Researcher: The target is arsenate reductase from Gammaproteobacteria: MLRLHGIRNCDTVRRARRWLEARGLDYDFHDFRTEGLAAETLADWLERAGCTALVNRRSATWRGLAPEARRRIEAGDCLEVLLAHPTLLRRPVVEHPGGLLVGFDPATWQAVLE

The starting antibody Fv is: VH: EVQLQESGPSLVKPSQTLSLTCSVTGDSVTSDAWSWIRKFPGNKLEYMGYINGDGMKIYHPSLKSRISITRDTSKNQYYLQLNSVTTEDTATYYCASRGGSVWGAGTTVTVSS VL: DIVLTQSPATLSVTPGDSVSLSCRASQSIGSLLHWYQQKSHESPRLLIKYANKLQSGIPSRFSGSGSGTDFTLSINSVETEDFGMYFCQQVYNVTYTFGGGTKLEIK

Backbone model:
């Protein structure tokens, strides 16, 4: 079973969900804007993927961060910053039997999920 | 230095809406996640919920039907609304940063006829 | 809800004693637990984040340990300003909860 984490109204997340549905792949969707994102979930993802893979440095949220928060992320200490600013998270995040996918890339998703 | 200050009524009648304001100084209300916590008579603490820098809101499930946390970035404030209060909502209400490093002084609200 | 059980409910000590306060979680929460102090007529004060990370401005006589379900706050050589309530808080899931507290009082 695939578990897709993101924000329901995010364009990239919608494209990712359509991609899965078009291929008949079953998944559970977790909307962390409305349901929240637990520290234990983020800590697990950070252990598996690291700060660099999970933080979207091209986001408006990144550009608005205080220098201290950016320094924490650069030092690999990003749990508290992500909890305060979930929109820093690259979306979607997909948990699948073989591991974790971060961000929607059709070529990668085809290779891993099909 | 970040400081938080609660304001609002000290007495609210049953079935009314409790409305509280937290004024944030020394930081922007959008720069962190901010919470409401209450302490009942008998020293029990309850985490009510928070609003994060992105405006996303998390509420304790037992309060979800009657709680609202909002903010006003132009006033640098965030708010608690708790609908349909009963005497069991009598408590000291605190605003605090989500991580717990900064707390307001607290405001005591009595729900009584 | 994750229930946190603190013991003892009250601990009476003489200044200079070393003490340990217990917090037990109803399920494993890793190290996702904070400790607070609250003195009479004051707001809570964060002492320890994530089981063992002492916060800036907190005296080094305070320390935290534990993981999983069992956590301990230790105070080495209690001082008169340390008397008051101590609370643990889990931050494991989105529904944060506090323990019932331990009152540290002078003997």
């Amino acid at each position: 079973m695939l578990r897709l984490h993101g924000i329901r109204n995010c364009d990239t997340v919608r494209r990712a969900r359509r991609w899965l549905e078009a291929r008949g792949l079953d998944y559970d969707f977790h909307d962390f804007r409305t349901e929240g994102l637990a520290a234990e979930t983020l800590a697990d993802w950070l252990e598996r993927a690291g700060c660099t893979a999970l933080v979207n440095r091209r986001s408006a949220t990144w550009r608005g961060l205080a220098p201290e928060a950016r320094r924490r992320i650069e030092a690999g200490d990003c749990l508290e910053v992500l909890l305060a600013h979930p929109t820093l998270l690259r979306r979607p995040v997909v948990e699948h039997p073989g591991g974790l996918l971060v961000g929607f890339d059709p070529a990668t998703w085809q290779a891993v999920l099909e | 230095e970040v400081q938080l200050q609660e304001s609002g009524p000290s007495l609210v009648k049953p079935s009314q809406t409790l409305s509280l304001t937290c004024s944030v100084t020394g930081d922007s209300v959008t720069s962190d996640a901010w919470s409401w916590i209450r302490k009942f008579p008998g020293n029990k603490l309850e985490y009510m919920g928070y609003i994060n820098g992105d405006g996303m809101k998390i509420y304790h499930p037992s309060l979800k039907s009657r709680i609202s946390i909002t903010r006003d970035t132009s006033k640098n404030q965030y708010y608690l609304q708790l609908n349909s209060v009963t005497t069991e909502d009598t408590a000291t209400y605190y605003c605090a940063s989500r991580g717990g490093s900064v707390w307001g002084a607290g405001t005591t609200v009595t729900v009584s006829s | 809800d994750i229930v946190l059980t603190q013991s003892p409910a009250t601990l009476s000590v003489t200044p200079g004693d070393s003490v340990s306060l217990s917090c037990r979680a109803s399920q494993s929460i890793g190290s996702l637990l904070h400790w607070y102090q609250q003195k009479s007529h004051e707001s809570p004060r964060l002492l320890i984040k994530y089981a063992n990370k002492l916060q800036s401005g907190i005296p080094s006589r305070f320390s935290g340990s534990g993981s999983g379900t069992d956590f301990t706050l230790s105070i080495n050589s209690v001082e008169t300003e340390d008397f008051g309530m101590y609370f643990c808080q889990q931050v494991y899931n989105v529904t944060y909860t506090f323990g019932g507290g331990t009152k540290l009082e002078i003997k």

Where do they meet?

Modeller: The heavy chain (HC) mainly covers the target's Ala84 to Thr87 and the area around Arg33. The light chain (LC) covers Gly36 to Glu40, plus helical Leu79 and Glu80. Numbering is sequential along each chain. All structures and effects here are computed predictions of the interface, not measurements.

Researcher: What does LC Y92W+V94W do in the first round?

Modeller: It is predicted to impair binding severely. In CDR-L3, Tyr92 makes a backbone hydrogen bond with target Glu40, and Val94 rests on the target's Gly36 to Ala38 loop. With two tryptophans there is no reliable pose. They may crowd that loop, but their effects can't be separated.

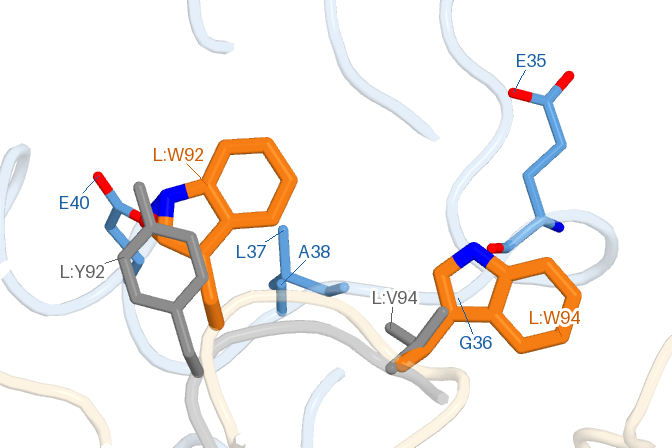
LC Y92W+V94W beside target Glu35 to Ala38 and Glu40, with old side chains gray, new ones orange and target residues blue. Throughout, dashed lines are the polar contacts of just the one model drawn; the description keeps to bonds found in a majority of the models.

Researcher: And LC Y50A+N93T?

Modeller: The predicted effect is strongly negative, and the docking becomes uncertain. Tyr50 in CDR-L2 lies against target Leu79 and Glu80 and hydrogen bonds to the latter, whereas Asn93 only grazes target Ala38. Losing the ring and hydroxyl seems the likelier cause.

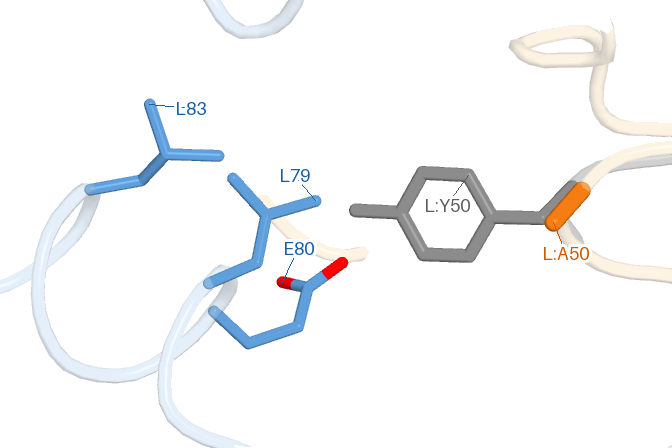
LC Y50A, overlaid on the baseline pose, with target Leu79, Glu80 and Leu83.

Researcher: How about HC G53L+R98N?

Modeller: That is expected to reduce affinity sharply, leaving no dependable pose. Gly53 in CDR-H2 bonds backbone to backbone with target Ala84, a close approach leucine might obstruct. Arg98 in CDR-H3 forms a salt bridge with target Glu80 and touches Leu83, and asparagine has neither its charge nor its reach.

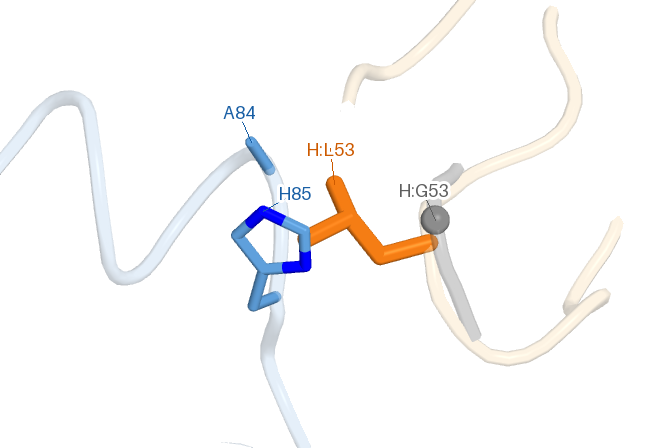
HC G53L, overlaid on the baseline pose, with target Ala84 and His85.

Researcher: What about HC D54E alone?

Modeller: It comes out far behind in the prediction. Asp54 in CDR-H2 nestles against target His85 and Thr87, hydrogen bonding to both the backbone and side chain of Thr87. Glutamate keeps the charge, yet the binder cannot be placed confidently. One extra methylene probably pushes the carboxylate out of position.

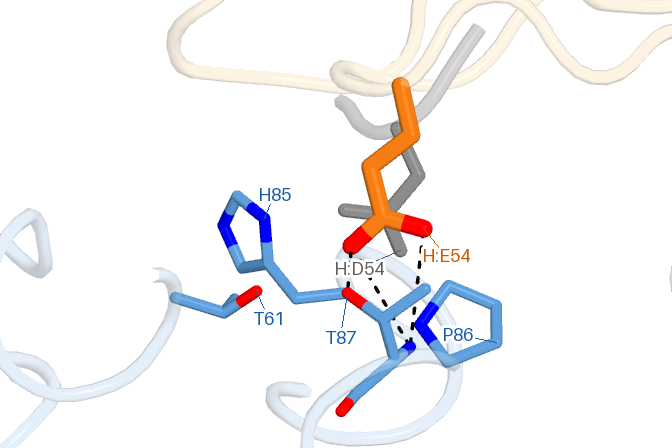
HC D54E with target Thr61 and His85 to Thr87.

Researcher: And HC D54S + LC K49S?

Modeller: The pair is predicted to destabilize the complex greatly, with no settled pose. Serine may be too short to reproduce Asp54's bonds to target Thr87. Replacing framework Lys49 also removes a salt bridge to target Glu80, so either loss could matter.

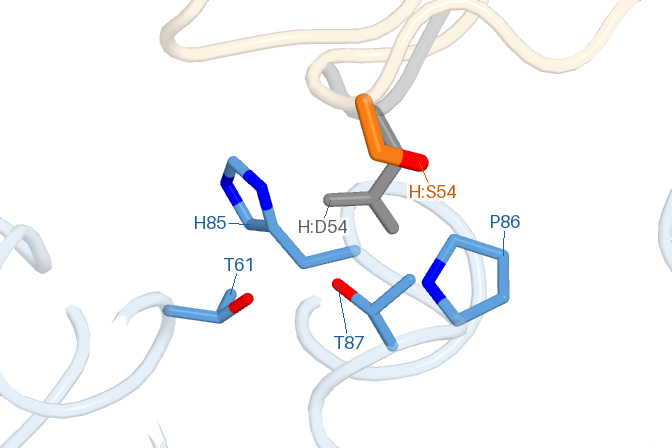
HC D54S, overlaid on the baseline pose, with target Thr61 and His85 to Thr87.

Researcher: What happens with HC D54E + LC Y92L?

Modeller: The predicted effect is heavily negative, and the pose is unresolved. D54E did that by itself, so we learn little about leucine replacing the tyrosine beside target Glu40.

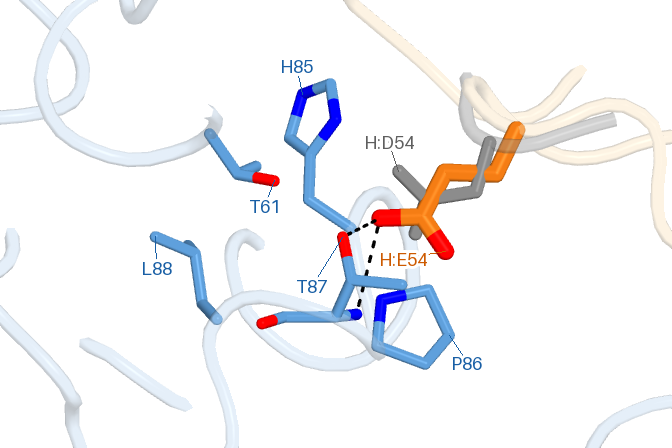
HC D54E with target Thr61 and His85 to Leu88.

Researcher: How does HC I58V + LC L32I fare?

Modeller: It falls well behind in the prediction. Ile58 in CDR-H2 sits against target Gly36, which the shorter valine hardly reaches. In CDR-L1, isoleucine keeps Leu32's contacts with target Ala39 and Glu40. Looser packing may contribute, but these small shifts don't fully explain the drop.

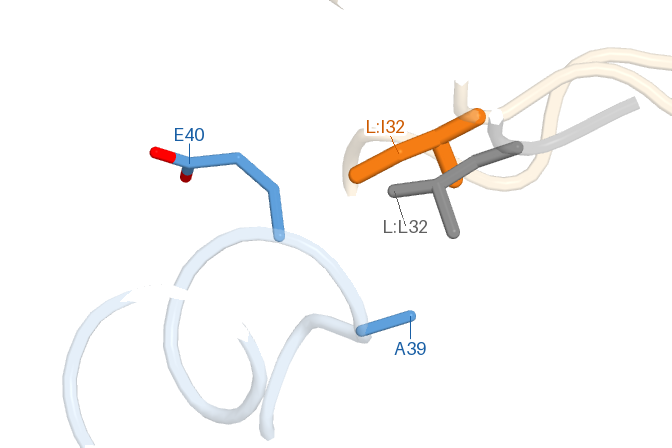
LC L32I with target Ala39 and Glu40.

Researcher: What of HC G99T?

Modeller: It is predicted to improve binding and becomes the baseline. Gly99 in CDR-H3 has no consistent target contact, while threonine reaches target Glu80. The side chain plausibly fills unused space, and it may also stiffen the loop.

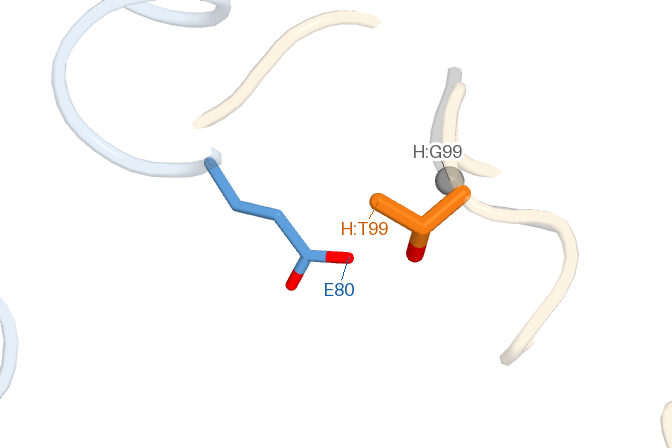
HC G99T with target Glu80.

Researcher: Next, HC D54H+M56G?

Modeller: Affinity is expected to fall steeply, and no convincing pose emerges. Histidine replaces the carboxylate that bonds to target Thr87 with a bulkier ring. Glycine removes the methionine side chain that meets target Arg33 and Pro86. Both could undermine CDR-H2's fit.

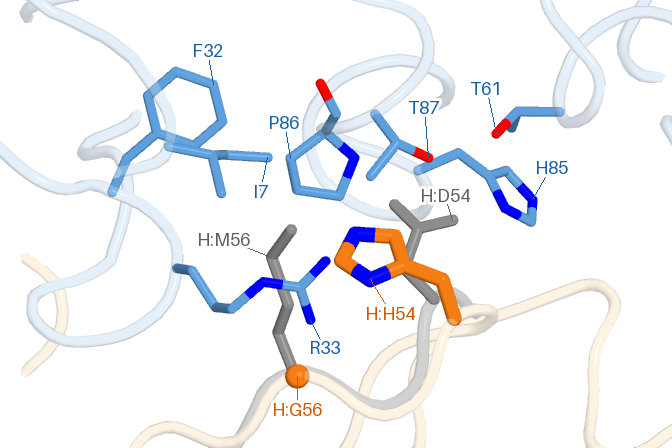
HC D54H+M56G, overlaid on the baseline pose, with target Ile7, Phe32, Arg33 and His85 to Thr87.

Researcher: And HC S31N + LC N93T?

Modeller: The predicted effect is positive, so both mutations join the baseline. Asn31 in CDR-H1 keeps serine's backbone hydrogen bond to target His85, and Thr93 still only skims target Ala38. Elsewhere, HC Ile58 gains contact with target Glu35, while HC Arg98 loses target Leu83. The contacts give no clear reason for the gain. Tolerance of N93T here does strengthen the suspicion against LC Y50A.

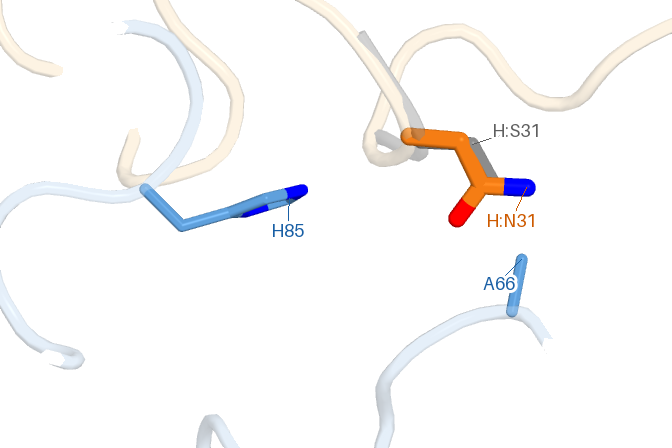
HC S31N with target Ala66 and His85.

Researcher: What does HC M56V + LC V91L give?

Modeller: It is predicted to impair binding badly, and the pose is unreliable. Short, branched valine may not span target Arg33 and Pro86 as flexible Met56 does. Val91 in CDR-L3 only brushes target Ala39, but a larger leucine could disturb its loop.

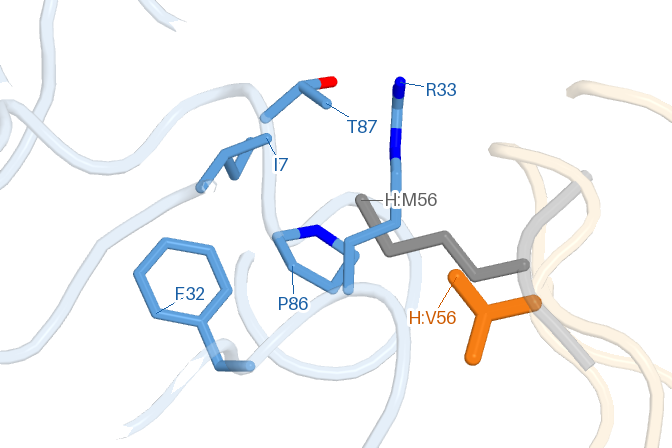
HC M56V with target Ile7, Phe32, Arg33, Pro86 and Thr87.

Researcher: How about HC D32N+N52T?

Modeller: They are predicted to destabilize the complex substantially. Position 32 in CDR-H1 stays at the fringe of target Ala84 and His85, while position 52 in CDR-H2 keeps target Pro86 but loses Ala84. HC Met56 and Arg98 gain contacts, but HC Ile58 leaves target Glu35, HC Thr99 leaves target Glu80, and LC Tyr92 loses its backbone bond to target Glu40. This suggests the whole binder shifts unfavorably.

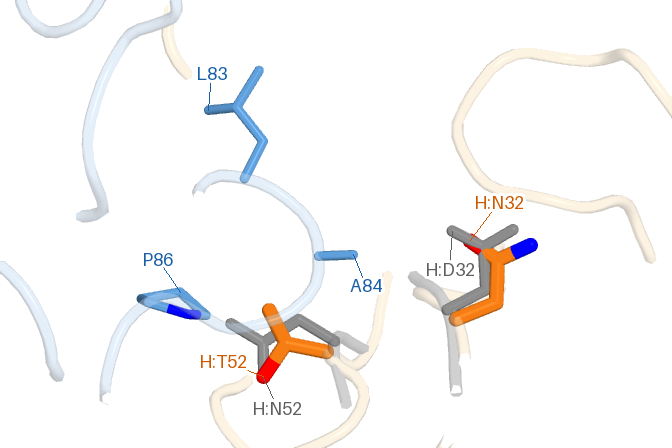
HC D32N+N52T with target Leu83, Ala84 and Pro86.

Researcher: And HC Y50K + LC Y92N?

Modeller: The prediction puts this far behind, without a trustworthy pose. HC Tyr50 lightly touches target Gly36 and Leu37, so lysine brings a charge near an uncharged patch. LC Asn92 replaces the ring beside target Glu40. Neither can be singled out.

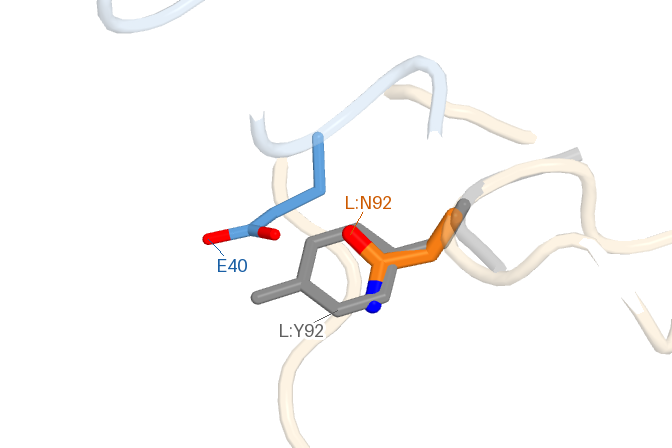
LC Y92N, overlaid on the baseline pose, with target Glu40.

Researcher: What about LC Y92A+Y96Q?

Modeller: This is expected to enhance affinity, and both are carried forward. Ala92 keeps the contact and backbone bond with target Glu40 and adds a backbone bond to Ala39. HC Arg98 also regains target Leu83. Position 96 has no lasting target contact before or after. CDR-L3 may now settle closer to the target, though either mutation could be responsible.

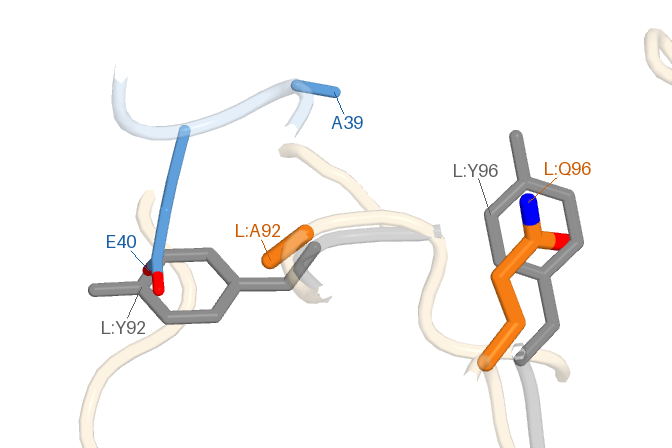
LC Y92A+Y96Q with target Ala39 and Glu40.

Researcher: And HC I58R + LC A92M?

Modeller: The predicted effect is severely negative, with the docking in doubt. Arginine is long and charged, and may not fit where Ile58 lies against target Glu35 and Gly36, despite the nearby acid. Methionine could disrupt Ala92's backbone bonds to target Ala39 and Glu40.

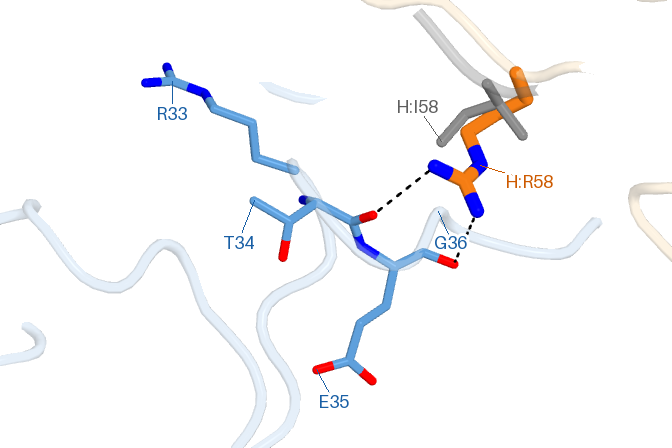
HC I58R with target Arg33 to Gly36.

Researcher: Which design is best overall?

Modeller: The one carrying HC S31N+G99T and LC Y92A+N93T+Y96Q. It has a confidently modelled interface and is predicted to bind far better than the start: VH: EVQLQESGPSLVKPSQTLSLTCSVTGDSVTNDAWSWIRKFPGNKLEYMGYINGDGMKIYHPSLKSRISITRDTSKNQYYLQLNSVTTEDTATYYCASRTGSVWGAGTTVTVSS VL: DIVLTQSPATLSVTPGDSVSLSCRASQSIGSLLHWYQQKSHESPRLLIKYANKLQSGIPSRFSGSGSGTDFTLSINSVETEDFGMYFCQQVATVTQTFGGGTKLEIK

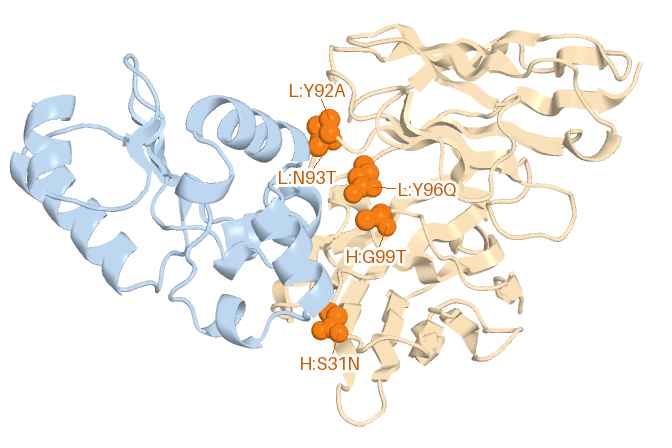
The final complex, with the target pale blue, the binder pale orange and side chains that differ from the start as orange spheres.

Researcher: What does this target want from a binder?

Modeller: At the target's Ala84 to Thr87, the predictions favor HC Asn52, Gly53 and Asp54, with aspartate's exact length apparently important. They favor flexible, hydrophobic HC Met56 across target Arg33 and Pro86, and HC Ile58 against target Glu35 and Gly36.

Around target Glu80, they favor LC Lys49's positive charge, LC Tyr50's ring and hydroxyl, and the small side chain of HC Thr99, with HC Arg98 against target Leu83. Along the target's Gly36 to Glu40, they favor aliphatic LC Leu32 and Val94, plus backbone hydrogen bonds from LC Ala92, accompanied by Gln96.

They argue against replacing HC Asp54, even with glutamate. More tentatively, since these mutations come in pairs, they discourage shortening HC Met56, removing Glu80's partners, or adding bulk at HC 53, HC 58 or LC 94.